Shaping a minibinder for a lactoylglutathione lyase family enzyme

The surface this binder covers is made of a helix near the end of the target chain, the loop and strand that follow it, and a phenylalanine from an earlier strand. The target is a catechol 2,3-dioxygenase-like lactoylglutathione lyase family enzyme from Sphingomonadales.

Its sequence is: MSETGVLNQMAFVVPNIEEAIDFWTGTMGVGPFFVFPDLHAERADYRGQDLIYKFGAAIAYSGDLNVELIEPRGPSIFDDFLKAGGKGVHHTCRFVDDMESAQAELEARGGKRIQGATFGPGSEIAYFDMTGDESVILELAQLPPESQGLFEAVKAAGANWDGKTKTMSLAM

The starting minibinder, 66 residues long, is: SDAEVLKIFTLNFKGKDYLIIVYRTDGETKFNLFNKKKGKLVKGNVLIKSKDIVKEAKEKAKEILS

Folding the sequences together gives this model.
Amino acid sequence: MSETGVLNQMAFVVPNIEEAIDFWTGTMGVGPFFVFPDLHAERADYRGQDLIYKFGAAIAYSGDLNVELIEPRGPSIFDDFLKAGGKGVHHTCRFVDDMESAQAELEARGGKRIQGATFGPGSEIAYFDMTGDESVILELAQLPPESQGLFEAVKAAGANWDGKTKTMSLAM
Amino acid sequence: SDAEVLKIFTLNFKGKDYLIIVYRTDGETKFNLFNKKKGKLVKGNVLIKSKDIVKEAKEKAKEILS
């Protein structure tokens, strides 16, 4: 994954993830979506406080662009967005190899961390308000090898999509 | 969901990496085989019958690639 200005993902925060999946597969021709119906972090921070936030998520690829759909399940910057009347794109994401150096670069450019989490060993994500009013939010995501393998599989499924299968779940 | 993904793994065969996605749909277990670098489907919907799904997928993938 590149550490130079590349945007790997566009994330939409939605009130109903099933309806959003129907829209993206039916209208936008993007699928299949790999679905994670009830995510929560091992460790998390929300606006400077320790708070484990929960959400449902789904990911698919449109070419090289990962499309993420997020349905909040309680307090988080995702929930704040919907409650403030936000619609559509919430943030973009850059996949990074070294969170510490990438975060320092964003902070040097005036970015402020507003939320973060880990979802297992070698996983870290962090969300940065780049504008001071949250009109441009950038996520940095450091993914362990198994998560990278998952994203490769989602991309392959998208590139070879049958145009009919909407969702894929993961067995635990 | 329309399908359940059981396993995702890489197989190296003759110096090339292939991606295998094993899934269950309509009561059947199947896999799709992709050239990992190109992201292109080599063969899809390959039936898996045994309980050792990874072993069978690897064996059949090697047969397909031979």
């Amino acid at each position: 994954m590149s550490e130079t200005g590349v945007l790997n993902q566009m994330a939409f925060v939605v009130p109903n993830i099933e309806e959003a999946i129907d829209f993206w597969t039916g209208t936008m021709g993007v699928g299949p979506f790999f679905v994670f119906p009830d995510l929560h972090a091992e460790r998390a921070d929300y606006r400077g406080q320790d708070l484990i936030y929960k959400f449902g998520a789904a990911i698919a690829y449109s070419g090289d662009l990962n499309v993420e759909l997020i349905e909040p399940r309680g307090p988080s910057i995702f929930d704040d967005f919907l409650k403030a009347g936000g619609k559509g794109v919430h943030h973009t994401c850059r996949f990074v190899d070294d969170m510490e150096s990438a975060q320092a670069e964003l902070e040097a450019r005036g970015g402020k961390r507003i939320q973060g989490a880990t979802f297992g060993p070698g996983s870290e994500i962090a969300y940065f308000d780049m504008t001071g009013d949250e009109s441009v939010i950038l996520e940095l995501a450091q993914l362990p090898p198994e998560s990278q393998g998952l994203f490769e599989a989602v991309k392959a499924a998208g590139a070879n999509w049958d145009g009919k299968t909407k969702t894929m779940s993961l067995a635990m | 969901s329309d399908a359940e993904v059981l396993k995702i793994f890489t197989l190296n065969f003759k110096g090339k990496d292939y991606l295998i996605i094993v899934y269950r749909t309509d009561g059947e277990t199947k896999f799709n085989l992709f050239n990992k670098k190109k992201g292109k489907l080599v063969k899809g919907n390959v039936l898996i019958k045994s309980k050792d799904i990874v072993k069978e997928a690897k064996e059949k993938a090697k047969e397909i690639l031979s």

Every structure and binding outcome here is a prediction, with no experimental measurement behind it. Each candidate is made from the best design so far, called the reference, and compared with it.

What happens when the binder takes Val5Tyr and Phe34Val together? Val5, on its first strand, pairs its backbone with the target strand and rests against the target's Phe34, Met168 and Leu170. The binder's own Phe34, on its third strand, lies on target Ala156 and Asn160. Computed binding goes down sharply, and no reliable bound arrangement emerges. Tyrosine may crowd one site while valine underfills the other, but the two effects cannot be separated.

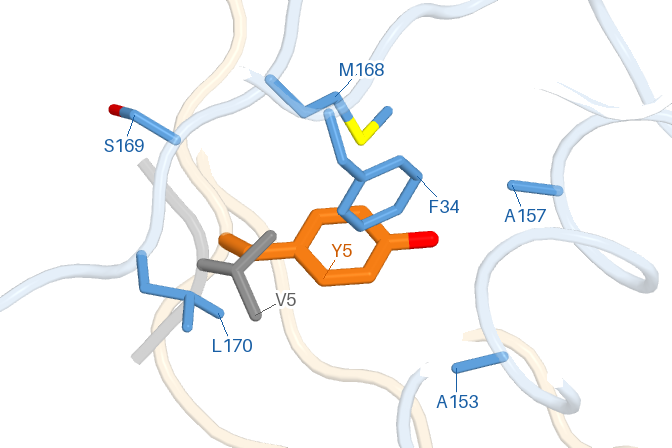
Val5Tyr is shown with the old side chain gray, the new one orange, and target residues including Phe34, Met168 and Leu170 blue. Throughout, dashed lines are the polar contacts of just the one model drawn; a bond that most other predictions lack is treated as absent in the text.

How about Ala3Tyr with Lys40Ser? Binder Ala3 makes backbone hydrogen bonds to target Thr167 and Ser169 and touches Met168, while Lys40, on the fourth strand, only grazes target Asn160. The pair is predicted to diminish binding. The binder cannot be placed with confidence, so crowding by a ring where a methyl group sat is only a possible reason.

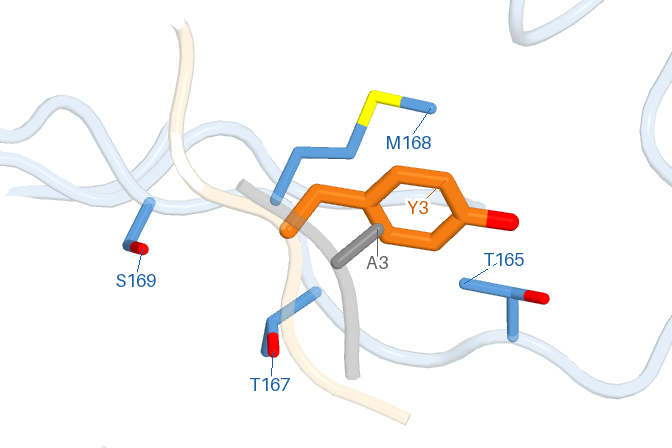
Ala3Tyr appears beside target Thr165, Thr167, Met168 and Ser169.

What does Thr25Gln do, at a position on the binder's second strand where threonine has no lasting contact with the target? Computed binding goes up greatly, and this candidate becomes the reference. Gln25 hydrogen-bonds to Thr165 in the target loop, probably because the longer side chain spans a gap that threonine cannot. The gain comes even though binder Glu4 and Val5 let go of target Ala171.

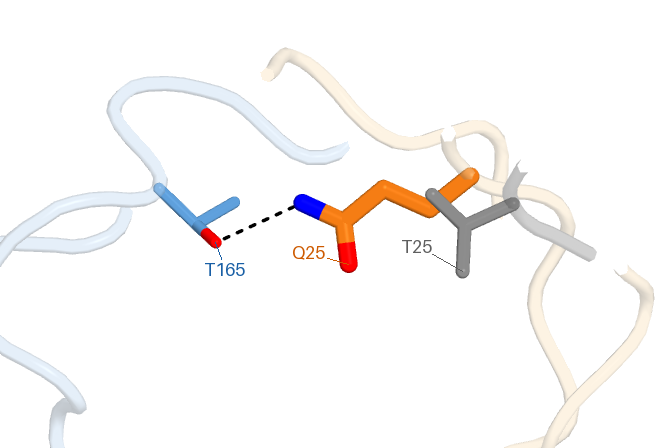
Thr25Gln is drawn with target Thr165.

Binder Leu19, also on the second strand, now lies against Glu152 of the target helix. How does Leu19Asp fare? It is computed to be unfavorable. Aspartate puts a negative charge close to that of the glutamate, so repulsion likely replaces a useful packing contact.

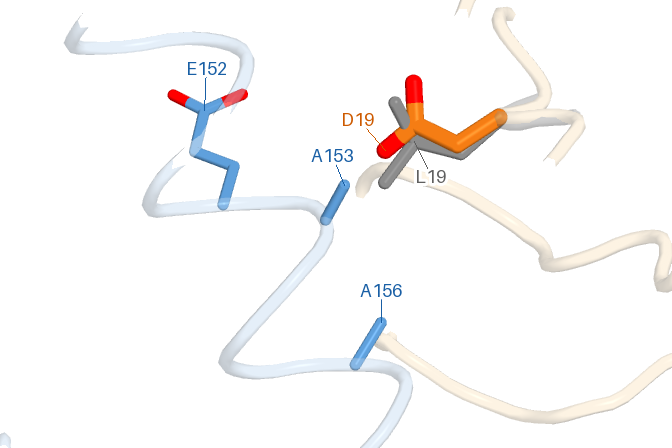
Leu19Asp is shown with target Glu152, Ala153 and Ala156.

And Leu19Gly, which leaves no side chain where leucine meets Glu152? The mutation is predicted to destabilize the complex. Gly19 makes no steady contact, and the binder shifts. Its Asp2 gains hydrogen bonds to the target backbone and its Ile21 reaches target Phe34, but its Ile8 leaves Ala153, its Phe34 leaves Asn160, and its Lys36 loses a salt bridge to Glu152. A side chain here seems to help seat the binder on the helix.

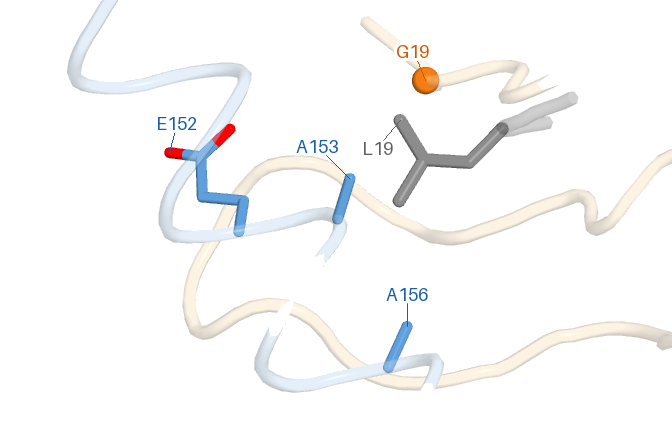
Leu19Gly appears opposite target Glu152, Ala153 and Ala156.

What if Leu19Tyr trades that same leucine for a ring with a hydroxyl? Computed binding goes down steeply. Tyr19 both packs against target Glu152 and hydrogen-bonds to it, yet binder Ile8 and Ile21 lose their hold on target Ala153. The ring may prop its neighbors away from the helix, costing more than the new bond returns.

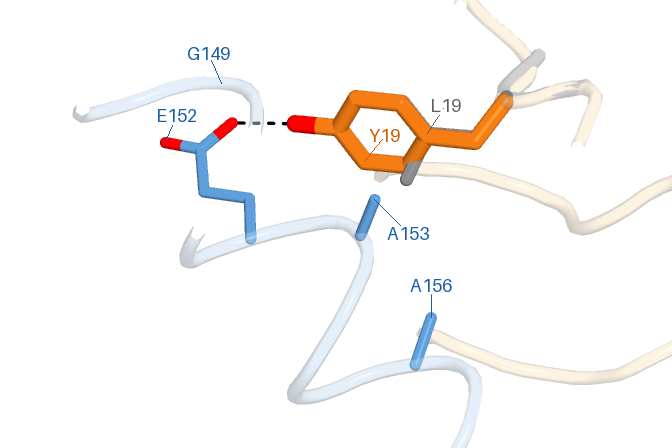
Leu19Tyr is drawn with target Gly149, Glu152, Ala153 and Ala156.

Farther along the second strand, binder Tyr23 leans on target Met168. What follows from Tyr23Pro? It is computed to be highly unfavorable, and the model finds no dependable pose. Proline lacks a backbone amide hydrogen and restricts the chain's geometry, so it plausibly disturbs the binder's own sheet as well as the contact.

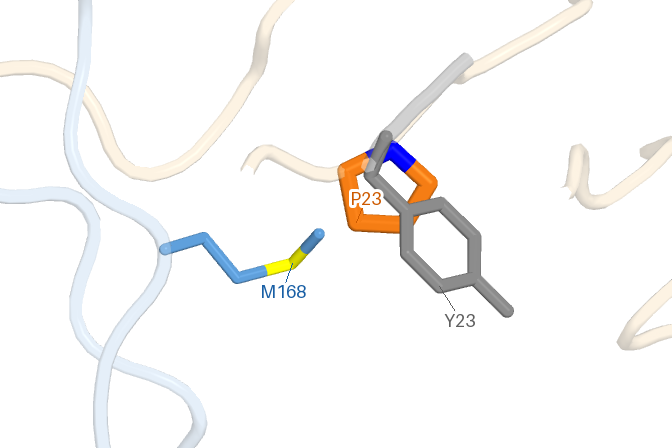
Tyr23Pro is laid onto the reference pose beside target Met168.

Where do Asp2Asn and Phe34Tyr lead? In the reference, binder Asp2 hydrogen-bonds to target Thr167, and binder Phe34 covers Ala156, Ala157 and Asn160 on the helix. Together the mutations are predicted to boost binding, and both pass into the new reference. Asn2 and Tyr34 keep the same partners as their predecessors, so the contacts do not explain the gain, and neither mutation can take the credit alone.

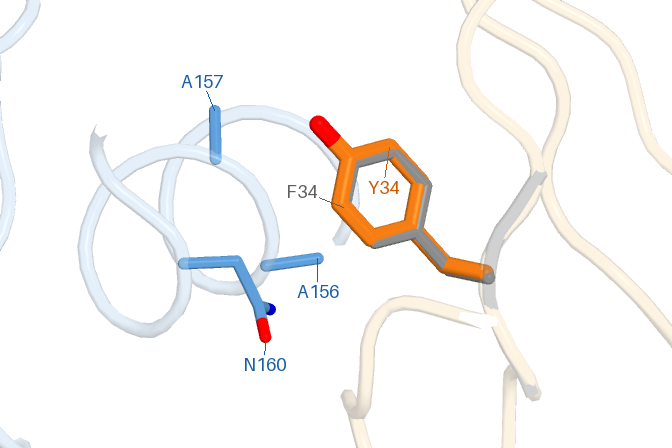
Binder Phe34Tyr is shown with target Ala156, Ala157 and Asn160.

What should we expect from Ala3Leu with Leu19Phe? Ala3 pairs with the target strand and touches Met168, while Leu19 rests on target Glu152. This candidate is predicted to destabilize the complex severely. Leu3 keeps the backbone pairing and touches target Thr165 and Met168, and Phe19 moves onto Ala153 and Ala156. Although binder Asn2 and Val5 gain hydrogen bonds, Val5 stops packing against target Ser169 and Leu170, and Tyr23 leaves Met168. The larger side chains appear to make their contacts at their neighbors' expense.

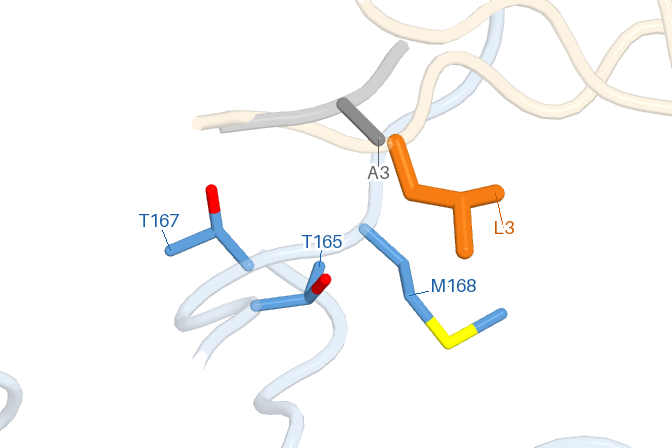
Ala3Leu appears with target Thr165, Thr167 and Met168.

Then what does Leu19Phe do alone, in place of the leucine on Glu152? Computed binding goes down, though less than with the pair, which suggests that Ala3Leu adds harm of its own. Phe19 touches target Glu152 and Ala153, while binder Ile8 and Ile21 lose Ala153, just as they do with tyrosine. An aromatic ring seems too bulky here.

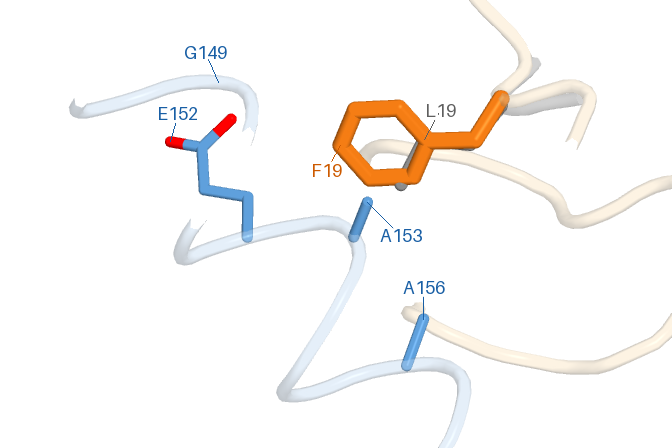
Leu19Phe is drawn with target Gly149, Glu152, Ala153 and Ala156.

How does the complex respond to Val5Glu and Gln25Leu? Binder Val5 sits among target Phe34, Met168, Ser169 and Leu170, and Gln25 holds the hydrogen bond to Thr165. The combination is predicted to diminish binding greatly. The binder adopts a different pose, with Glu5 lacking any steady partner and Leu25 against target Pro145 and Gln148. A charge at a nonpolar patch, the loss of the glutamine's bond, or both could be responsible.

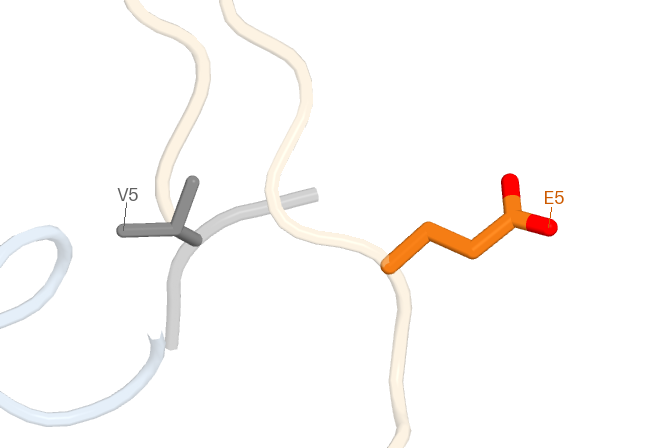
Val5Glu is shown with the old binder laid onto the new pose and no target residue drawn.

What comes of Leu19Met with Lys40Arg, where leucine meets target Glu152 and lysine brushes Asn160? Computed binding is essentially unchanged, and the reference stays. Met19 touches Glu152 and Ala153, binder Ile21 reaches target Phe34, and Arg40 still only skims Asn160. A flexible nonpolar chain apparently fits at position 19 more easily than a ring does.

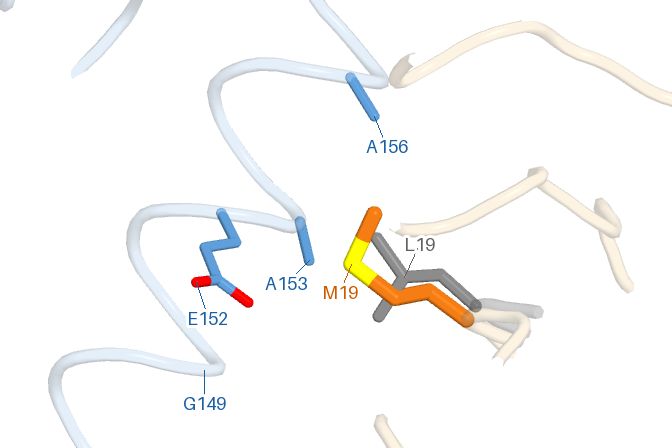
Leu19Met appears with target Gly149, Glu152, Ala153 and Ala156.

Binder Tyr23 lies on target Met168, and Tyr34 on Ala156, Ala157 and Asn160. What is the effect of Tyr23Phe with Tyr34Ser? The pair is computed to be unfavorable. Phe23 retains Met168, but Ser34 hardly reaches Ala156 and Asn160. Losing the ring that covers the helix is the likelier cause, although the mutations are not separated and contacts also shift around binder Glu4, Val5 and Leu19.

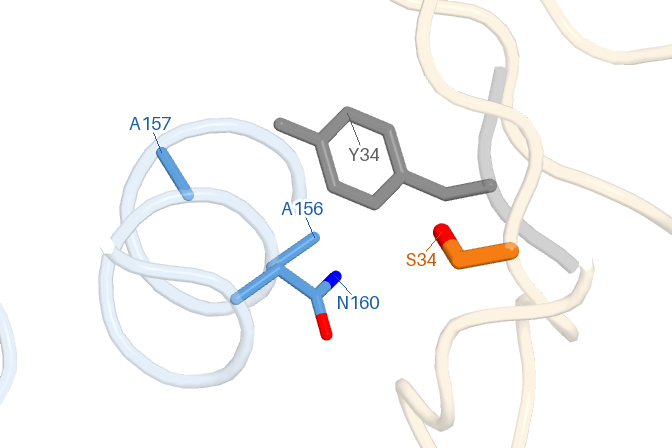
Tyr34Ser is shown with target Ala156, Ala157 and Asn160.

What about Lys40Arg by itself, at that light contact with target Asn160? Predicted binding stays about level, so the mutation is not kept. Arginine remains as marginal as lysine, which probably explains the result, and extra contacts between binder Asn2 and target Thr167 bring no evident benefit.

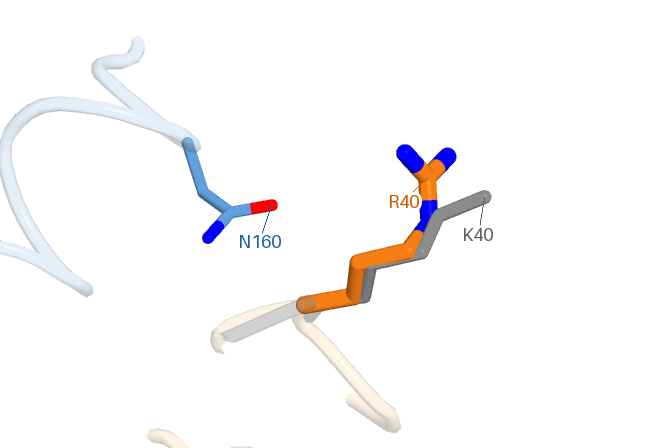
Lys40Arg is drawn beside target Asn160.

How do Ala3Leu and Lys40Ser behave together, replacing the alanine against target Met168 and the lysine near Asn160? Computed binding goes down by a wide margin, with no trustworthy placement of the binder. Every candidate that enlarges Ala3 fares poorly, which points to limited room beside the paired strands. Each carries another mutation, however, and a cost from Lys40Ser cannot be excluded.

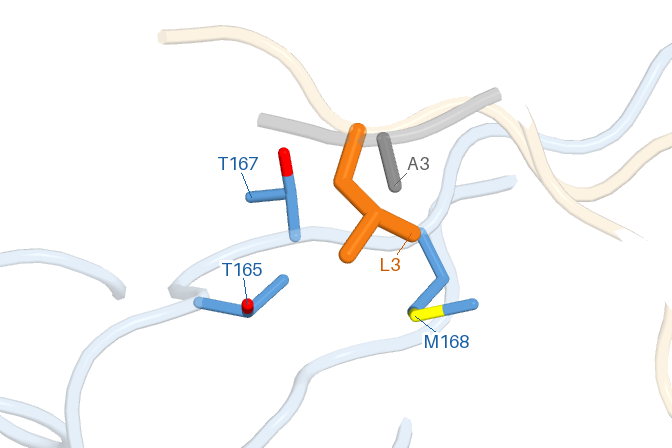
Ala3Leu is laid onto the reference pose with target Thr165, Thr167 and Met168.

What do Leu19Ile and Gly39Lys bring? Leu19 contacts target Glu152, and Gly39, on the binder's fourth strand, hydrogen-bonds through its backbone to target Asn160. The pair is predicted to stabilize the complex and becomes the reference. Ile19 touches both Glu152 and Ala153, while Lys39 keeps the backbone bond and lies against target Lys155. Binder Ile21 gains target Phe34, and Lys36 gives up its salt bridge to Glu152. Isoleucine's preference for strands and packing by lysine's long hydrocarbon stem may each help, but their shares are unknown.

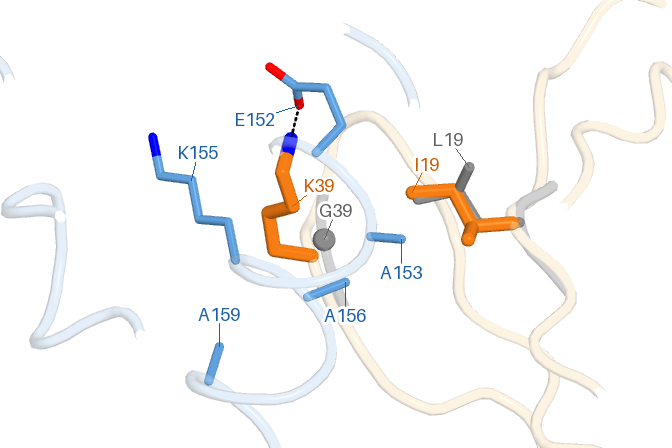
Gly39Lys and Leu19Ile appear with target Glu152, Ala153, Lys155, Ala156 and Ala159.

What happens with Tyr23Lys, which swaps the ring on target Met168 for a charged chain? Computed binding holds roughly steady, and the reference keeps its tyrosine. Lys23 also rests against Met168, presumably through its methylene groups, so this contact does not seem to require a ring.

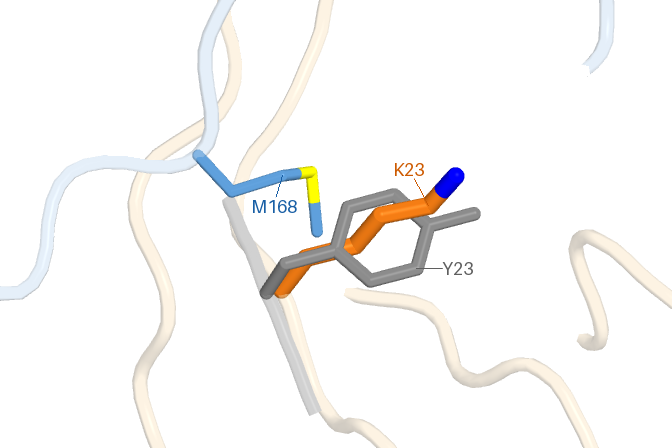
Tyr23Lys is shown with target Met168.

The best design overall carries Asp2Asn, Leu19Ile, Thr25Gln, Phe34Tyr and Gly39Lys. Its interface is modelled with confidence, and its predicted binding is far better than that of the start.

Its sequence is: SNAEVLKIFTLNFKGKDYIIIVYRQDGETKFNLYNKKKKKLVKGNVLIKSKDIVKEAKEKAKEILS

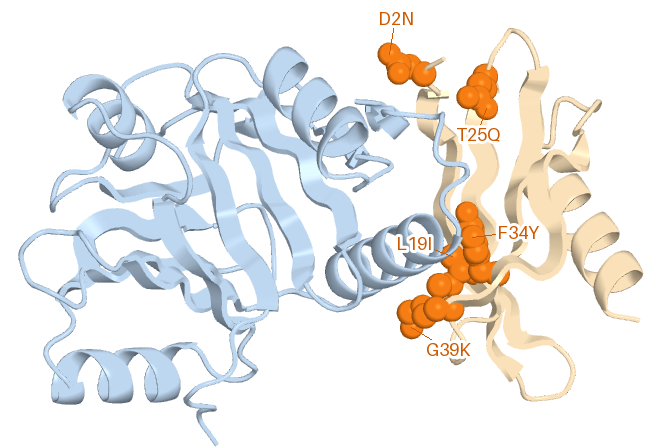
The whole final complex shows the target pale blue, the binder pale orange, and the side chains that differ from the start as orange spheres.

So what does this target want from a binder? Along the target strand, the predictions favor backbone pairing with Thr167 and Ser169, carried by a small residue at binder position 3 and a compact nonpolar one at position 5, facing target Phe34, Met168 and Leu170. Glutamine at position 25, within hydrogen-bonding reach of target Thr165, gives the clearest single gain. Position 23 accepts tyrosine or lysine against Met168.

Along the target helix, they favor an aromatic ring at binder position 34 and a medium-sized nonpolar side chain at 19 that leaves Ile8 and Ile21 on target Ala153. The backbone at binder positions 39 and 41 holds target Asn160. Lysine at 39 and asparagine at 2 are each supported only as part of a pair. The predictions argue against aspartate, glycine or a ring at 19 and proline at 23, and, less directly, against bulk at 3, a ring or negative charge at 5, and a small side chain at 34.